# Reading an antibody interface with a DUF4440 protein

The target is a DUF4440 domain-containing protein from Streptosporangiales, possibly just one domain of it.

Target sequence: MVRHHRVIERWLSGAADPGEFAVFADAHDPGFELCAPDGRVLGAQDVLAEVRAAHGRAPGLTIDVRDVRVVAEAAGLQVVTYEEWHDGTSGRRATAVLSRGRWLHLQETRLPGGP

Its site spans helical residues including L12, E50, V51 and A54, a loop from H55 to L61, and strand residues including L42, H86, R92 and R110. All structures and binding effects here are computed predictions, and none was measured.

Starting antibody Fv: VH: QVQLVQSGAEVKKPGSSVKVSCKASGGTLSNTIVSWVRQAPGQGLEWMGWILSFFDITNYAQKFQGRVIITADESSNTAYMELNSLKSEDTAVYYCAKPDAEYDSSGTGRYVYFMAIWGQGTMVTVSS VL: DIVLTQTPLSLPVSLGDQASISCRSSQSLLHSDGNSYLHWYLQKPGQSPKLLIYKISNRYSGVPDRFSGSGSGTDFTLKISRVEAEDLGVYFCSQTDKSARTTFGAGTKLELK

Predicted starting complex, target first:
Amino acid sequence: MVRHHRVIERWLSGAADPGEFAVFADAHDPGFELCAPDGRVLGAQDVLAEVRAAHGRAPGLTIDVRDVRVVAEAAGLQVVTYEEWHDGTSGRRATAVLSRGRWLHLQETRLPGGP
Amino acid sequence: QVQLVQSGAEVKKPGSSVKVSCKASGGTLSNTIVSWVRQAPGQGLEWMGWILSFFDITNYAQKFQGRVIITADESSNTAYMELNSLKSEDTAVYYCAKPDAEYDSSGTGRYVYFMAIWGQGTMVTVSS
Amino acid sequence: DIVLTQTPLSLPVSLGDQASISCRSSQSLLHSDGNSYLHWYLQKPGQSPKLLIYKISNRYSGVPDRFSGSGSGTDFTLKISRVEAEDLGVYFCSQTDKSARTTFGAGTKLELK
């Protein structure tokens, strides 16, 4: 969980070399879906294409993952909830499904700005 | 080429809020920053913040932290800037602006943040 | 906080004159990649700013070659070799840091004598 967000943080901030994209990509199940805060549903190919194109496009970005909880676990599946905060000022609540350590599904809801 | 069209002029009372829109055409907002800059009458330019819309990642100038909220709606290809607790000194023209993708020849986007494409500006007047 | 100081604040000229505008930063703008992200904009009355020069000396698309930029470290200059009527307006220097946070100079008004 935290390690995966370090990988995306390094990529978006431009600290990562181009070869490091494979680490991000390989963390996802081929059936991965993202349900974005605006209601779009994106498959693995679309998400990976957008992330690849965004190398270094969020300079100075810091990602803080908070309140990580495993809310269910069975048969190689984990359901994990957490908060993701950007530069300490904006954030979202997430529910992720991991299959044998690979990201299978991610649902995100925008948190209200501040406090 | 990408064009940015902003919402119309607004007159607001002190203590209220304003939300200015910035719609892109001829391109997407999804993987470049969009910046917000304001200019009080007869004054210079003041950077307020930026958003990377696909990822919903923002960076705010310290002066506006806690008062400004920059958002985007990917489905309408529109960015928004909301400024709360308005004061008379918030009277200004508000601009959105973004890089020109043709000038990101490195492919990385690092350090290539000049504001090449500007919206037409939105006058916000705060008066009692 | 990086402060950009422009001089002069007002520059009266005759058409055909050479013009020179200075921008001085409170600290070095040289980044670890060897670049300085110092840019110049022109704002004509009633218009949005327009990019002229990026990264000290590179002209943006459509900018005439009578505009040139130079400088390093903390001291930067925009020159106009022969001022034309369409060059009148307010010139701003700006810098972006490695988080794309931007500051602007106060502006230099280029105006007819």
């Amino acid at each position: 969980m935290v390690r995966h967000h370090r990988v995306i943080e390094r990529w978006l901030s431009g600290a990562a070399d181009p070869g490091e994209f494979a680490v991000f990509a390989d963390a996802h199940d081929p059936g991965f879906e993202l349900c974005a805060p605006d209601g779009r549903v994106l498959g693995a190919q679309d998400v990976l294409a957008e992330v690849r194109a965004a190398h270094g496009r969020a300079p100075g970005l810091t990602i803080d993952v908070r309140d990580v909880r495993v809310v269910a676990e069975a048969a190689g599946l984990q359901v994990v909830t957490y908060e993701e905060w950007h530069d300490g000022t904006s954030g979202r609540r997430a529910t992720a499904v991991l299959s044998r350590g690979r990201w299978l599904h991610l649902q995100e809801t925008r948190l209200p700005g501040g406090p | 080429q990408v064009q940015l069209v902003q919402s119309g002029a607004e007159v607001k009372k002190p203590g209220s809020s304003v939300k200015v829109s910035c719609k892109a055409s001829g391109g997407t907002l999804s993987n470049t920053i969009v910046s917000w800059v304001r200019q009080a009458p007869g004054q210079g330019l003041e950077w307020m913040g930026w958003i990377l819309s696909f990822f919903d990642i923002t960076n705010y100038a310290q002066k506006f932290q806690g008062r400004v909220i920059i958002t985007a709606d990917e489905s309408s290809n529109t960015a928004y800037m909301e400024l709360n607790s308005l004061k008379s000194e918030d009277t200004a023209v508000y601009y959105c602006a973004k890089p020109d993708a043709e000038y990101d020849s490195s492919g990385t986007g690092r350090y290539v943040y000049f504001m090449a494409i500007w919206g037409q500006g939105t006058m916000v007047t705060v008066s009692s | 906080d990086i402060v950009l100081t422009q001089t002069p604040l007002s520059l009266p000229v005759s058409l055909g004159d050479q013009a020179s505008i200075s921008c001085r930063s409170s600290q070095s703008l040289l980044h670890s990649d060897g670049n300085s992200y110092l840019h110049w904009y022109l704002q004509k009355p009633g218009q949005s700013p327009k990019l002229l020069i990026y990264k000290i000396s590179n002209r943006y698309s459509g900018v005439p070659d009578r505009f040139s930029g130079s400088g390093s470290g903390t001291d930067f200059t925009l020159k106009i070799s022969r001022v034309e009527a369409e060059d009148l307006g307010v010139y701003f220097c700006s810098q972006t840091d490695k988080s794309a946070r931007t500051t602007f100079g106060a502006g230099t008004k280029l105006e007819l004598k």

Numbering is sequential along each chain. Antibody residues carry VH or VL, and all others belong to the target. Each mutant is built on and compared with the incumbent, the best design so far.

## VH Y113D and VL S99T

VH Y113 hydrogen-bonds to the R57 backbone and rests against P59, while VL S99 grazes P59 and G60. What happens when they become aspartate and threonine?

Predicted affinity is lower, and the model cannot place the mutant reliably. Losing the ring against P59 may matter, though either swap could be responsible.

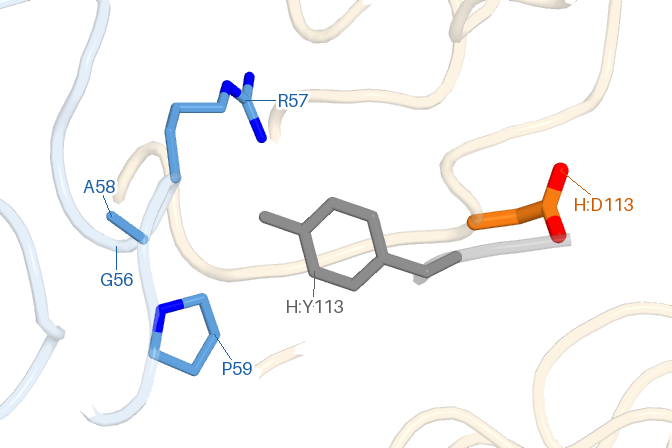
VH Y113D near R57 and P59, with the old side chain gray, the new one orange and target residues blue. Only one of the repeated predictions is pictured each time, with dashes for its possible hydrogen bonds; the text counts only contacts that most of the models share.

## VH F55T and D56E

VH F55 nestles against L12, V51 and A54, its backbone hydrogen-bonding to R92. VH D56 forms a salt bridge with R110. How do threonine and glutamate fare?

The pair is predicted to be damaging, and no dependable pose emerges. Glutamate keeps the charge but lengthens the reach, while threonine is probably too small for the hydrophobic patch.

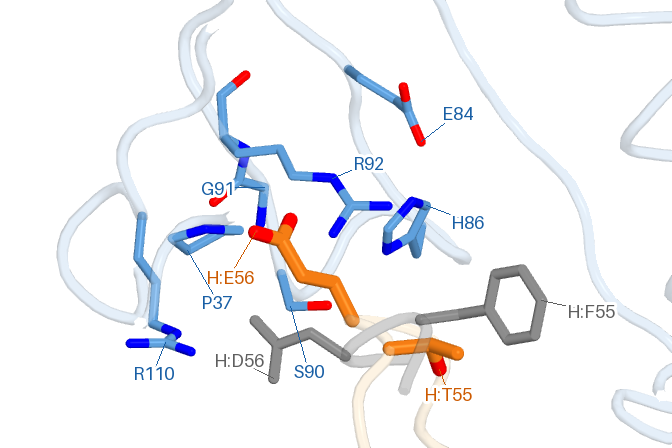
VH F55T and D56E, overlaid on the earlier pose, near H86, R92 and R110.

## VH S30D and N31D

VH S30 brushes E50, and the VH N31 backbone hydrogen-bonds to R57. What do two aspartates do here?

Predicted binding is reduced, with the pose uncertain. The added negative charges may repel E50.

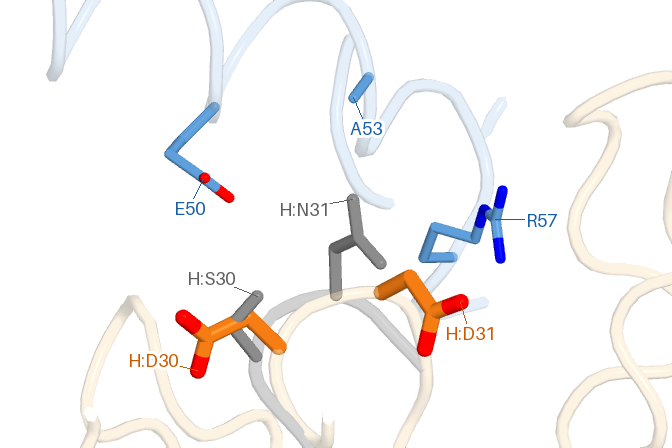
VH S30D and N31D near E50, A53 and R57.

## VH F54N

VH F54 lies against L42 and E50. How does asparagine compare?

The mutant is less likely to bind, by the model, which finds no convincing placement. A small polar amide probably cannot replace the ring's broad nonpolar contact.

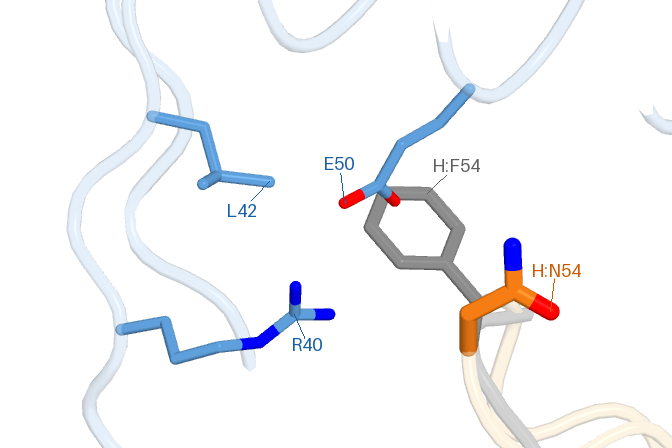
VH F54N near R40, L42 and E50.

## VH Y103T and VL H31A

Neither VH Y103 nor VL H31 touches the target consistently. What follows from shrinking both?

Predicted affinity is higher, and this mutant becomes the incumbent. Neither new residue makes a steady contact, so the interface does not explain the gain.

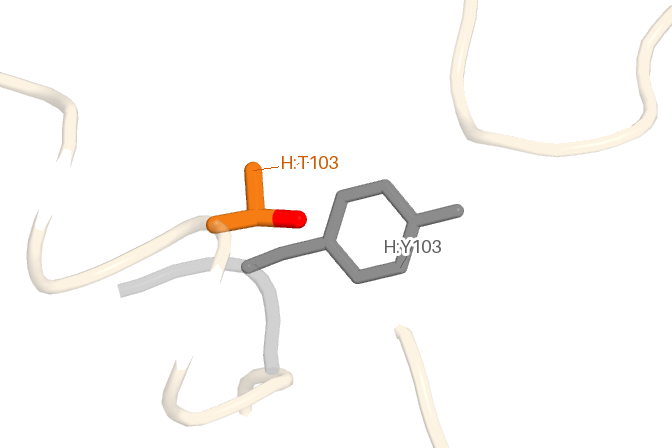
VH Y103T, with no target residue close enough to show.

## VH P99I and T108S

VH P99 and T108, both in CDR-H3, lack steady target contacts. What do isoleucine and serine bring?

Predicted binding is improved, and both swaps carry forward. Neither engages the target steadily, but VH N31 now meets A54 and VH I33 meets R57 and P59, while the VH D104 salt bridge to R57 disappears. The loop may settle differently, though this mutant cannot separate the two swaps.

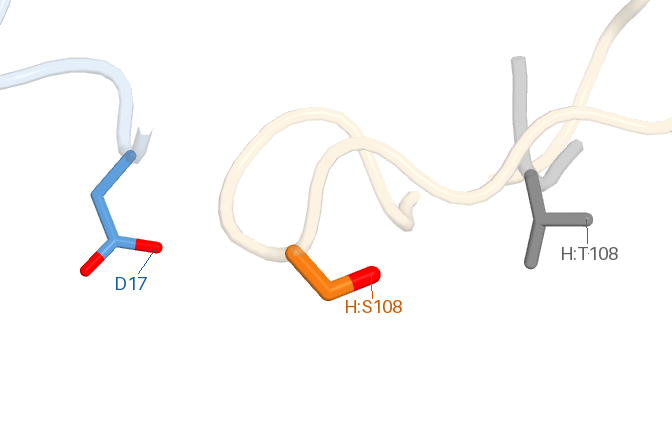
VH T108S near D17, with the old binder overlaid on the new pose.

## VH G107F

VH G107 has no lasting contact with the target. What does an aromatic ring do here?

The swap is predicted to be tolerated, leaving binding essentially unchanged, and the incumbent stays. The phenylalanine reaches P18, but this peripheral contact apparently adds little.

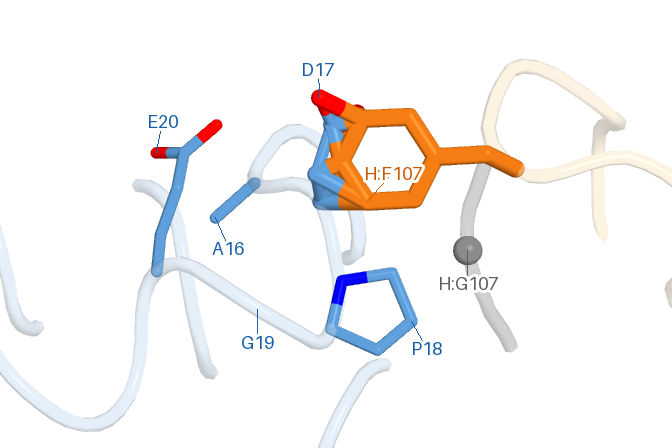
VH G107F near D17, P18 and G19.

## VH N31M and F54N

In the incumbent, VH N31 sits against A53 and A54, and VH F54 against L42 and E50. How does methionine at the first combine with asparagine at the second?

Predicted affinity is much lower, and the pose is unreliable. VH F54N was already unfavorable alone, so the lost ring probably contributes. The methionine's share is unknown.

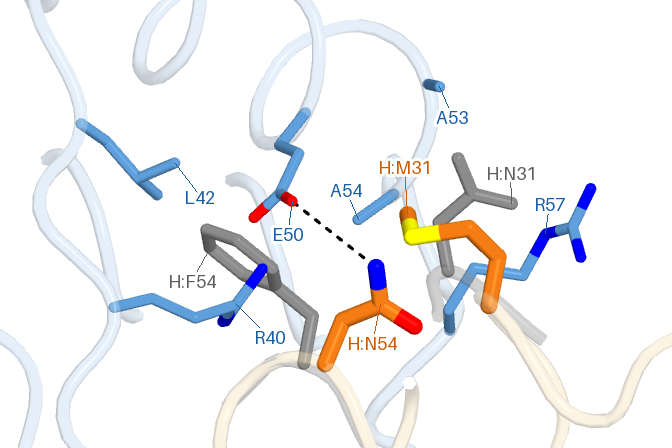
VH N31M and F54N near L42, E50, A53 and A54.

## VH F55L and T58Y

VH F55 covers L12, V51 and A54, whereas VH T58 only skims D87. What comes of leucine and tyrosine?

The model rates this mutant less likely to bind. Leucine retains L12 and the backbone bond to R92 but loses V51 and A54. Tyrosine reaches S90 and R110, and the pose shifts: VH D56 gains P37, among other new contacts, while VH I33 leaves R57 and P59 and VH S30 loses its hydrogen bond to E50. The gains apparently fail to repay the losses.

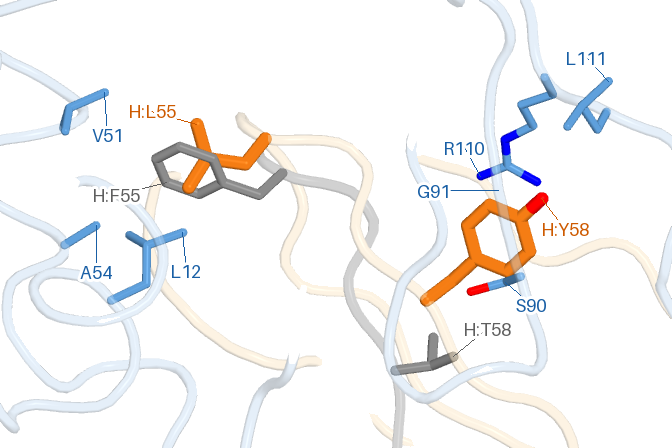
VH F55L and T58Y near L12, V51, A54, S90 and R110.

## VH I33F and F54P

VH I33 contacts R57 and P59, and VH F54 contacts L42 and E50. What is the effect of phenylalanine and proline, respectively?

Predicted binding is sharply reduced, with no trustworthy pose. Proline removes the aromatic face and constrains the CDR-H2 backbone, while the new phenylalanine might crowd the target loop.

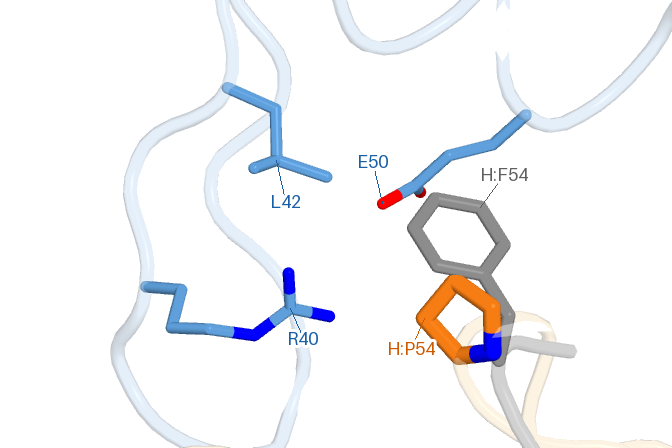
VH F54P near R40, L42 and E50.

## VH L52E and Y111K

VH L52 leans on R57 and A58. VH Y111 hydrogen-bonds to H55 and lies along H55 and G56. How do charged replacements behave?

Together they are predicted to be severely damaging. Glutamate touches R57 without a salt bridge and loses A58, while lysine keeps only a hydrogen bond to the H55 backbone. The contacts of VH S30 with E50 and VH N31 with A54 also vanish. This loop seems to need close packing more than charge.

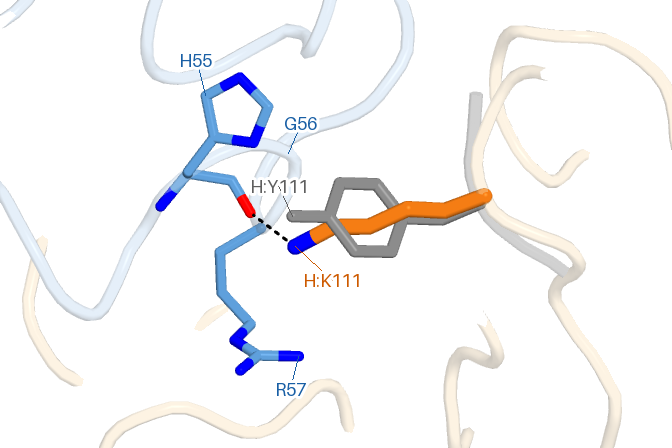
VH Y111K near H55, G56 and R57.

## VH I57W and Y111Q

VH I57 fits among A58, L61 and H86, and VH Y111 lines H55 and G56. What happens with tryptophan and glutamine?

Predicted affinity is far lower, and the model settles on no clear pose. Tryptophan may overfill its niche, and glutamine lacks tyrosine's flat ring; either could contribute.

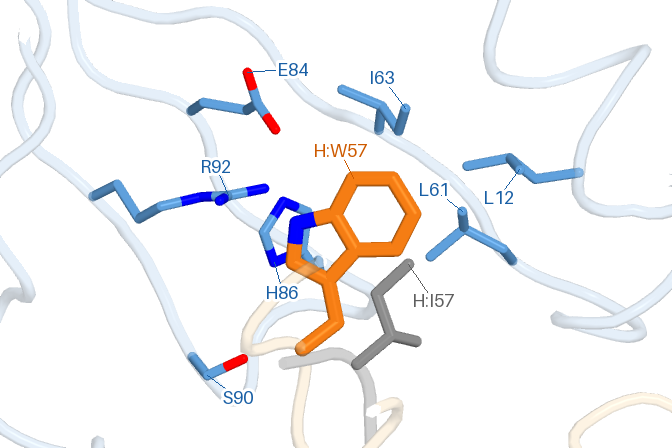
VH I57W near L12, L61, H86 and R92.

## VH S108T

VH S108 makes no steady target contact. What does restoring the original threonine do?

By the model, the mutant is much less likely to bind. Threonine merely grazes G14, which hardly explains the drop, though its extra methyl may disturb CDR-H3. This single swap suggests that serine matters to the earlier gain, at least alongside VH I99.

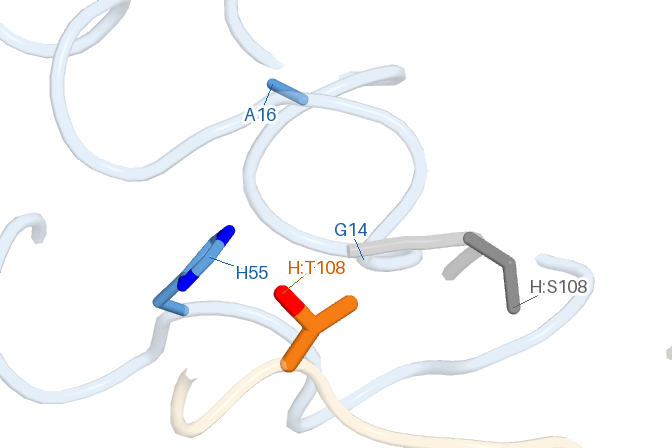
VH S108T near G14, A16 and H55, with the old binder overlaid on the new pose.

## VL D33N

VL D33, in CDR-L1, has no regular target partner. What follows from neutralizing it?

The swap is predicted to be advantageous and enters the incumbent. Asparagine also makes no steady contact, but VH A101 gains R57 while VH I33 loses P59. Any benefit is presumably indirect.

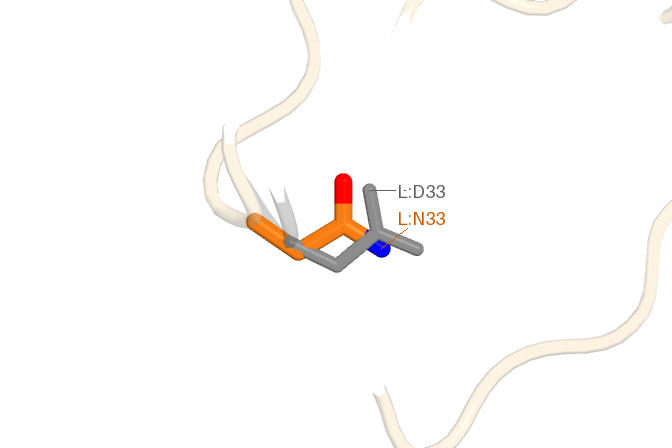
VL D33N, with no target residue close enough to show.

## The resulting design

The best design carries VH P99I, Y103T and T108S with VL H31A and D33N. Its predicted binding is greatly improved over the start, and the modelled interface is moderately confident.

Final sequence: VH: QVQLVQSGAEVKKPGSSVKVSCKASGGTLSNTIVSWVRQAPGQGLEWMGWILSFFDITNYAQKFQGRVIITADESSNTAYMELNSLKSEDTAVYYCAKIDAETDSSGSGRYVYFMAIWGQGTMVTVSS VL: DIVLTQTPLSLPVSLGDQASISCRSSQSLLASNGNSYLHWYLQKPGQSPKLLIYKISNRYSGVPDRFSGSGSGTDFTLKISRVEAEDLGVYFCSQTDKSARTTFGAGTKLELK

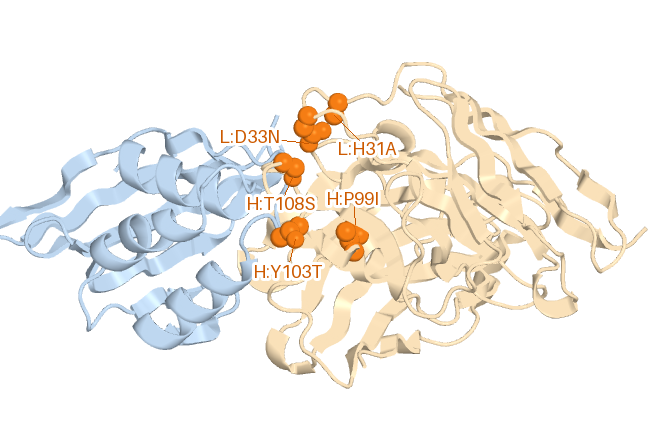
The final complex, with the target pale blue, the binder pale orange and changed side chains as orange spheres.

## What this target wants

The predictions favor a largely hydrophobic CDR-H2: aromatic rings at VH F54 against L42 and E50 and at VH F55 against L12, V51 and A54, with aliphatic VH L52 and I57 beside the target loop. VH D56 supplies an acidic partner for R110. Neutral polar VH S30 and N31 hydrogen-bond to E50, while VH W50, Y111 and Y113 lay rings along H55 to P59. Among these positions, only VH F54 is tested alone, so the other preferences are less certain.

The predicted gains all come from residues without steady target contact, with serine at VH 108 and asparagine at VL 33 best supported. The predictions argue against shrinking the contacting aromatics, placing acids near E50, and adding charge or bulk where aliphatic side chains meet the target loop.